User: The target is a ricin B lectin domain-containing protein from Mycena: MAEPIYENGPEGESPIFKGFTPLPPGTYTIWSQKYQGIVVDIAGAQPNGIIQGFSSNNTIAQKWTLTAQGEGEGEYVTWEAVPLKAYIYNRDNIWGGAIVGNFPVGSTWQVNMLSPTTATIGVKGSNLLWTLTSGSPGTPIVLQNANGDPNQVWTFTQAK
The starting design is a 63-residue minibinder: MKKVDMSKMSKDERINFVAGEYAKDLKEIYDKVDAGELTEEEKEQELKNLDEEYNKAFKEINQ

The two are predicted to dock like this:
């Protein structure tokens, strides 16, 4: 569960809210906030498959291990379906479109917690966020500019 | 990529269509690898060409 973070404000003023603590390292099911029962899935459980929204089925294609990149804040992470050897990867040449599995290189993703339990996930240093435009199983998750819609918001449960 | 007239599609429809075509073309490349039809160098070149094609398509939809 993410906790609020505050920094000292100018002298004589209230602390400045700075967001929430990062998700701890671990293995997660990643749920669409907008589409009930839809999770981040790698198509066909293939190491290089497209990343998609799919009905939750508790398979290895839907269990994503978060690893923090670097020492500072754990906001920057990789996501890996470890048994499949598939990192979620933007292929650097894909802007505003599909994301895929790849190994041994994964993309660094920026996870911004919006509340104790919700977050956006996007390209580091960019306005591009993971976006799911339909709840139909098999809909590709694509990168699109931040739009304020719950279709760019994700929740997390620990997976075993 | 399969060529279709996308001018009547919404932006979301175009993105989903292009992402679906990307997935199909990607699978074709990996099927060739599994069949022993491509060397590692050829695989990497085909993936690079695929990414260039689809990155251009996605950028055009989003501009």
């Amino acid at each position: 569960m993410a906790e609020p973070i505050y920094e000292n404000g100018p002298e004589g003023e209230s602390p400045i809210f700075k967001g929430f603590t990062p998700l701890p390292p671990g293995t997660y099911t990643i749920w669409s906030q907008k589409y009930q029962g839809i999770v981040v899935d790698i198509a066909g459980a293939q190491p290089n498959g497209i990343i998609q929204g799919f009905s939750s089925n508790n398979t290895i294609a839907q269990k994503w291990t978060l690893t923090a990149q670097g020492e500072g804040e754990g906001e920057y992470v990789t996501w890996e379906a470890v048994p499949l050897k598939a990192y979620i990867y933007n292929r650097d040449n894909i802007w505003g479109g599909a994301i895929v599995g790849n190994f041994p290189v994964g993309s660094t993703w920026q996870v911004n917690m919006l509340s104790p339990t919700t977050a956006t996930i996007g390209v580091k240093g960019s306005n591009l966020l993971w976006t799911l435009t339909s709840g139909s199983p098999g809909t590709p998750i694509v990168l699109q500019n931040a739009n304020g819609d719950p279709n760019q918001v994700w929740t997390f449960t620990q997976a075993k | 990529m399969k060529k279709v007239d996308m001018s009547k599609m919404s932006k979301d429809e175009r993105i989903n269509f292009v992402a679906g075509e990307y997935a199909k073309d990607l699978k074709e490349i990996y099927d060739k690898v599994d069949a022993g039809e491509l060397t590692e160098e050829e695989k990497e070149q085909e993936l690079k060409n695929l990414d260039e094609e689809y990155n251009k398509a996605f950028k055009e939809i989003n501009q």
Where do they meet?

Reply: All structures and outcomes here are computed, not measured. The binder's first helix lies against target N48, I50, R91, A98, V100, T133, P140, V142 and Q144. Its second meets the target loop from R91 to G97. Each step mutates the incumbent, the best design so far.

User: Do N16Q, Y22L and D51Q give the target a stronger partner?

Reply: No, a far weaker one is predicted, with no reliable pose. Binder N16 originally hydrogen-bonds to target T133, while Y22 and D51 hold target R91 by a hydrogen bond and a salt bridge. Disturbing these together may explain the loss.

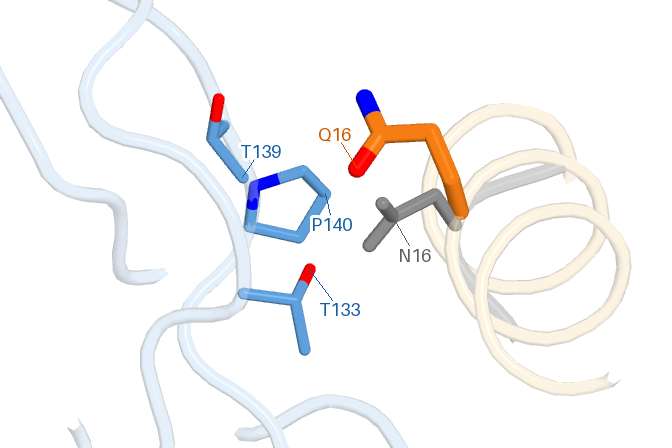
N16Q overlaid on the earlier pose near target T133, T139 and P140, with the old side chain gray, the new orange and target residues blue. Throughout, dashed lines are the polar contacts of just the one model drawn; a bond that most other predictions lack is treated as absent in the text.

User: Do Y22R, A23E and F58M leave binding better or worse?

Reply: Far worse, as modelled, and the pose is uncertain. Arginine might repel target R91, glutamate replaces a nonpolar contact with target I50, and methionine removes the ring covering target G96 and G97.

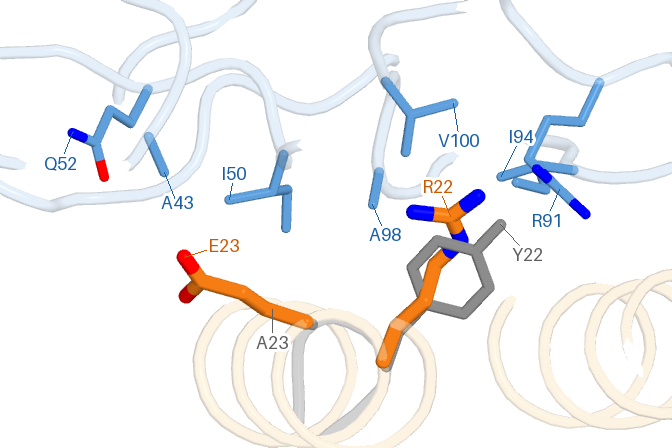
Y22R and A23E overlaid on the earlier pose near target I50, R91 and V100.

User: Could A19R, L47K and F58I boost affinity?

Reply: No, they likely reduce it sharply, and no clear pose emerges. Binder A19 rests against target P140, where arginine may not fit, and L47K could bring positive charge near target R91.

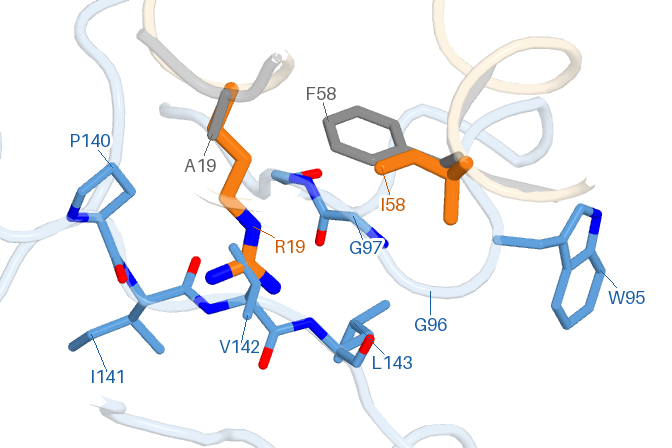
A19R and F58I overlaid on the earlier pose near target G96, G97 and P140.

User: Is L26N beneficial, detrimental or neutral?

Reply: Beneficial, by prediction, so it is kept. Leucine leans on target V100, whereas asparagine hydrogen-bonds to target R91 and the backbone of target N48. Satisfying those polar groups seems to outweigh binder Y22 also losing touch with V100.

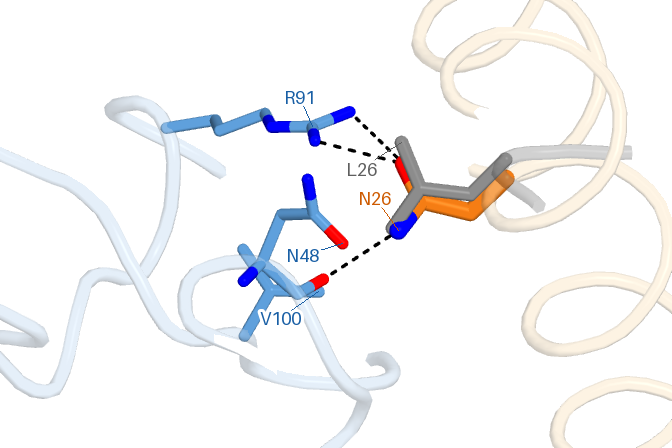
L26N beside target N48, R91 and V100.

User: Do N55R, K59Q and Q63Y make a stronger partner?

Reply: No, a much weaker one is expected. Binder position 55 trades a hydrogen bond with target N93 for contact with target I94, which binder F58 now touches too. Position 59 lets go of target W95, and 63 makes no lasting contact either way. The hold on this loop may suffer.

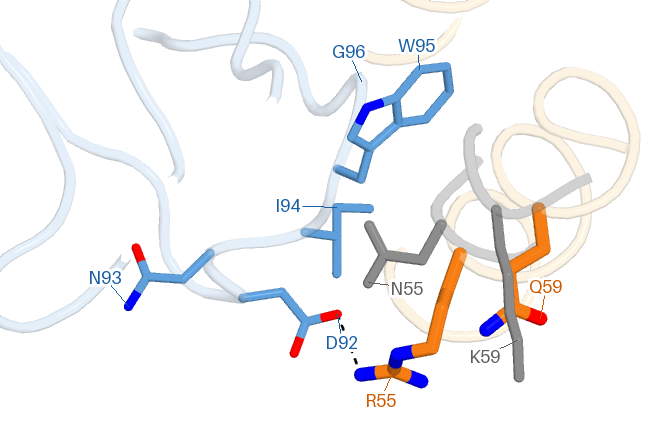
N55R and K59Q beside target N93, I94 and W95.

User: Is binding better or worse with I15L, Y22F and Y30F?

Reply: Far better in the prediction, and all three join the incumbent. Both tyrosines give up hydrogen bonds to target R91. Binder F22 keeps target A98 and regains V100, F30 stays against target N48, and L15 retains target Q144 but leaves V142. With binder N26 and D51 serving R91, the hydroxyls may be dispensable, though no mutation earns separate credit.

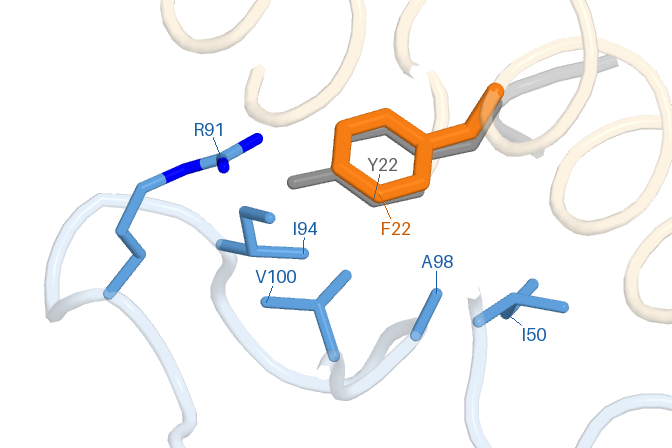
Y22F beside target R91, A98 and V100.

User: Could G20N, F22Y and L50G boost binding?

Reply: No, they likely weaken it greatly, leaving no dependable pose. Binder G20 and L50 only graze target P140 and R91, respectively. Tyrosine at 22 is compatible with earlier poses, so glycine destabilizing the second helix is a plausible contributor.

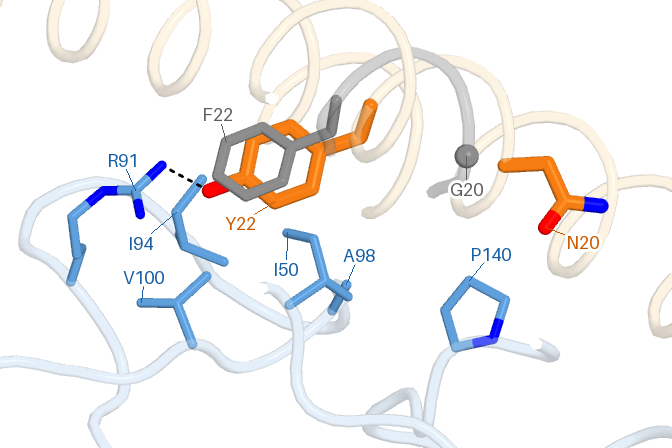
F22Y and G20N overlaid on the earlier pose near target A98, V100 and P140.

User: Which label fits F22W, F58W and N62L?

Reply: Strongly detrimental, as computed, with the placement unresolved. Tryptophan at 22 may crowd target A98 and V100, and leucine cannot reproduce binder N62's hydrogen bonds to target Q144 and the G96 backbone.

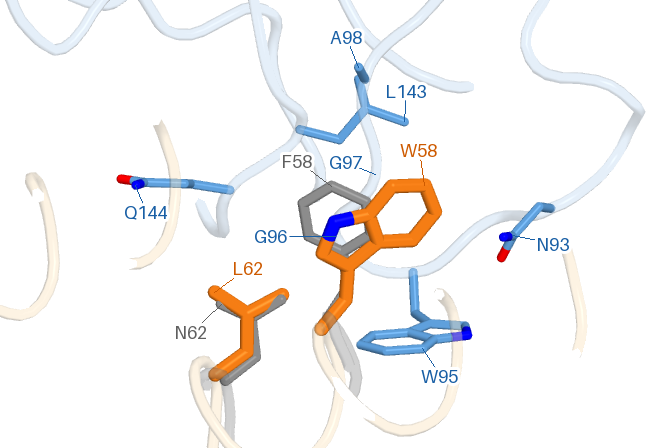
F58W and N62L overlaid on the earlier pose near target W95, G96 and Q144.

User: Does L47S give the target a stronger partner?

Reply: No, a far weaker one is predicted. A marginal contact with target R91 disappears, while binder D51 settles against that arginine. These contacts do not explain so large a loss; leucine may support the binder's own fold.

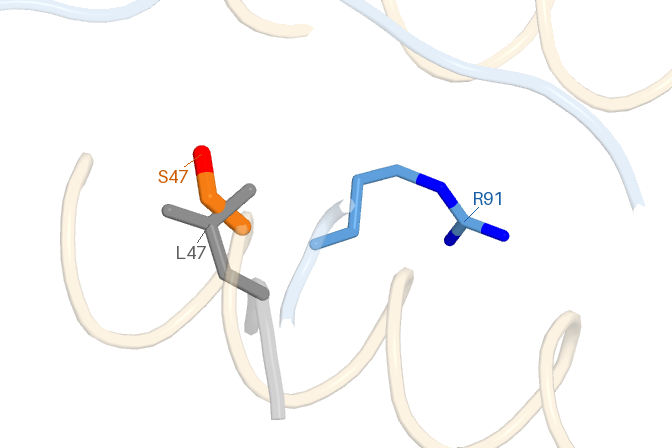
L47S near target R91.

User: Do L15F, A23S and F58N leave binding better or worse?

Reply: Much worse, the model suggests. Binder position 15 shifts from target Q144 to G96, and serine still touches target I50. Asparagine at 58 hydrogen-bonds to the target W95 backbone but leaves G97, and binder N62 loses its bond to Q144. The new bond may be poor compensation for the ring.

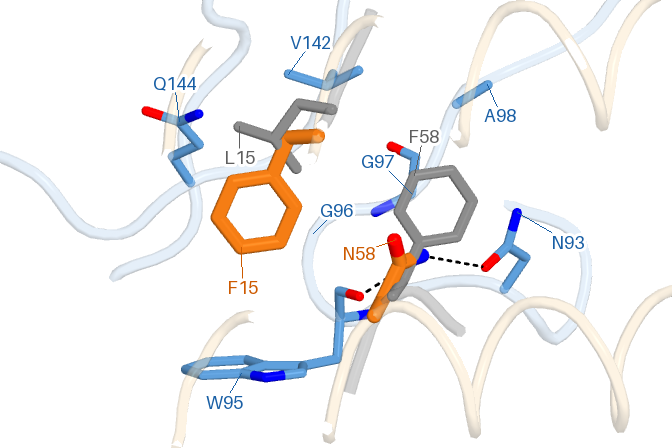
F58N and L15F beside target W95, G96, G97 and Q144.

User: Could F30T, L50E and D51V raise affinity?

Reply: No, they likely lower it steeply, and the pose is unreliable. The ring against target N48 goes, as does the salt bridge to target R91, which the new glutamate apparently cannot make up for.

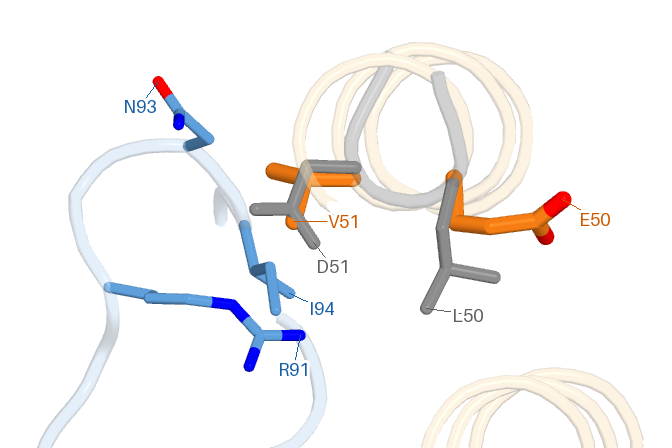
D51V and L50E overlaid on the earlier pose near target R91 and N93.

User: Is F58W alone beneficial, detrimental or neutral?

Reply: Neutral in the model, so the incumbent stands. The larger ring keeps target G96 and G97 and adds W95 and A98, without evident gain. That points to F22W or N62L in the earlier step containing it.

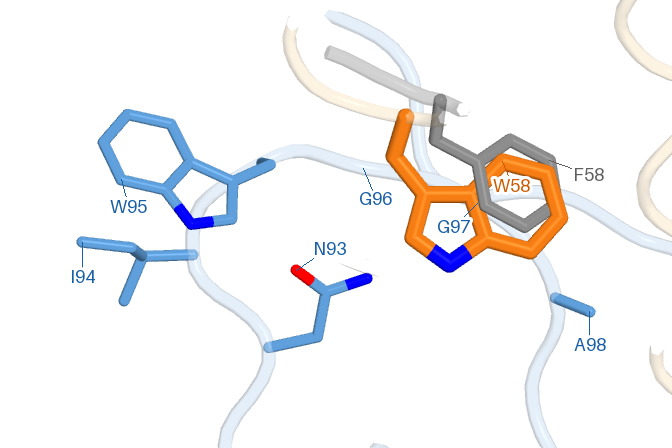
F58W beside target W95, G96, G97 and A98.

User: Do A23G, L50F and F58Y make a stronger partner?

Reply: No, a far weaker one is expected, with no settled pose. Glycine removes the methyl touching target I50 and may loosen the helix, but the two ring substitutions could also contribute.

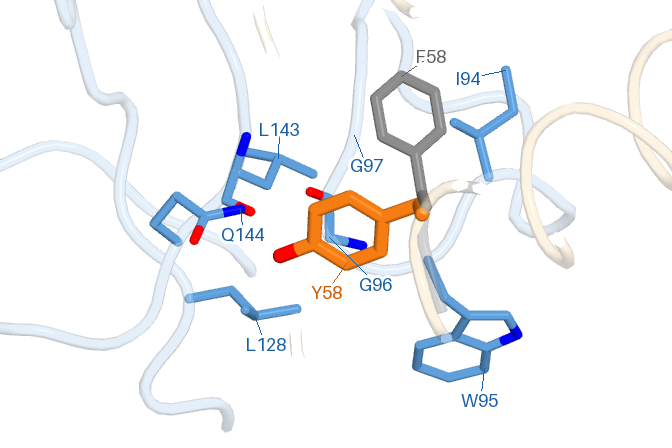
F58Y overlaid on the earlier pose near target W95, G96 and G97.

User: Is binding better or worse with A23E, L47Y and K59S?

Reply: Predicted to be far worse, without a trustworthy pose. Glutamate again looks ill-suited to nonpolar target I50, though binder L47 and K59, lightly touching target R91 and W95, change too.

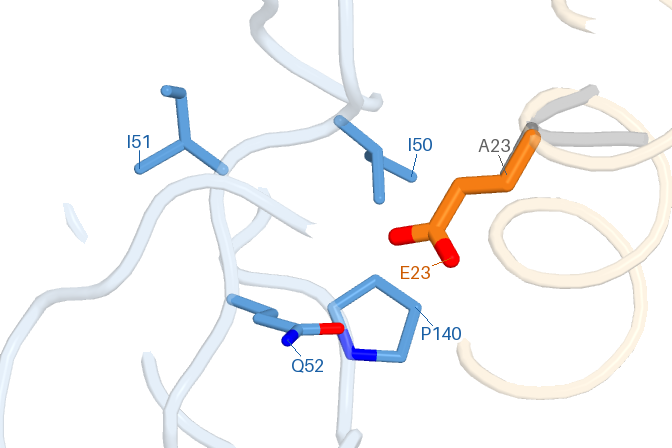
A23E overlaid on the earlier pose near target I50 and Q52.

User: Could N16V, G20T and F58W boost binding?

Reply: Yes, they likely do, and all are carried forward. Valine exchanges a hydrogen bond with target T133 for light contact with T133, T139 and P140. Threonine, like glycine, just brushes P140, and tryptophan again spans target W95 to A98. Since F58W alone is neutral, the gain probably involves the other two, perhaps by stiffening the helix at position 20.

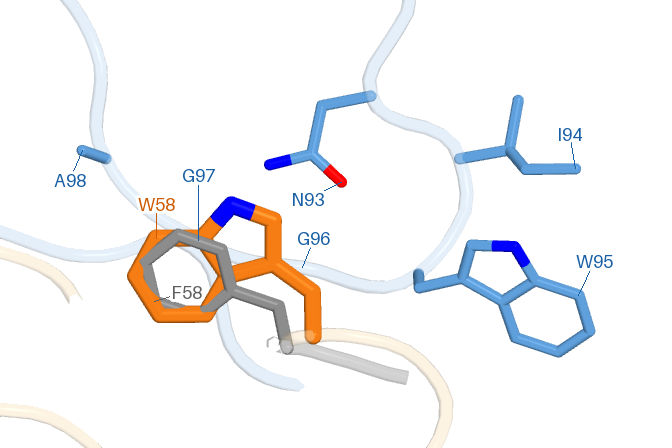
F58W beside target W95 through A98.

User: Which label suits L15E?

Reply: Strongly detrimental, by prediction. Glutamate leaves target Q144 and hydrogen-bonds to target T133. The interface rearranges: binder F22, Y54 and N55 meet target W95, K59 and N62 lose it, and W58 leaves target A98. Leucine may help keep the helices seated.

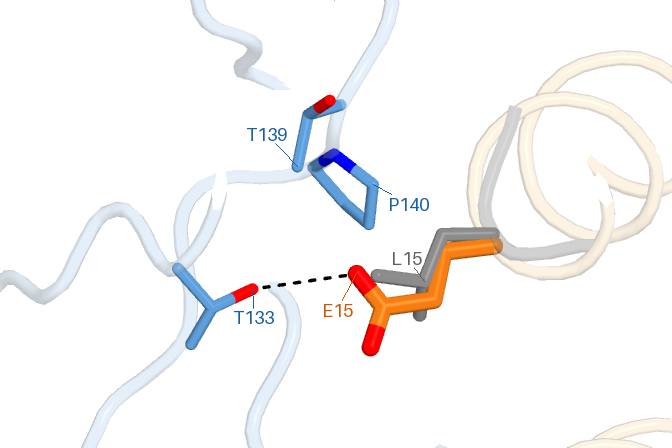
L15E near target T133, T139 and P140, with the old binder overlaid on the new pose.

User: Which design is best overall?

Reply: The one carrying I15L, N16V, G20T, Y22F, L26N, Y30F and F58W, predicted to bind far better than the start, with a confidently modelled interface: MKKVDMSKMSKDERLVFVATEFAKDNKEIFDKVDAGELTEEEKEQELKNLDEEYNKAWKEINQ

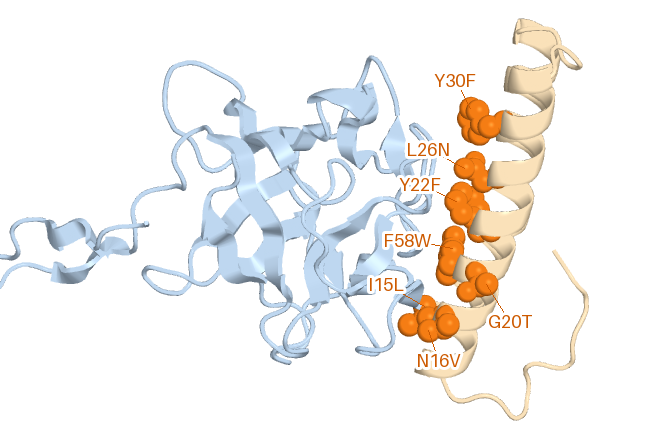
The final complex, with the target pale blue, the binder pale orange and side chains changed from the start as orange spheres.

User: What does this target want from a binder?

Reply: The predictions favor polar partners for target R91: asparagine at binder 26, which also bonds to the target N48 backbone, and aspartate at 51. They favor phenylalanine at 22 against target A98 and V100 and at 30 against N48, plus phenylalanine or tryptophan at 58 over the target's glycines. Alanines at 19 and 23 suit target P140 and I50, leucine at 15 suits Q144, and asparagines at 55 and 62 bond to the target loop's backbone.

They disfavor glutamate at 15 and serine at 47. Charges at 19, 22 or 23, new helix glycines and losing the ring at 58 also look risky, though that evidence comes only from combined mutations.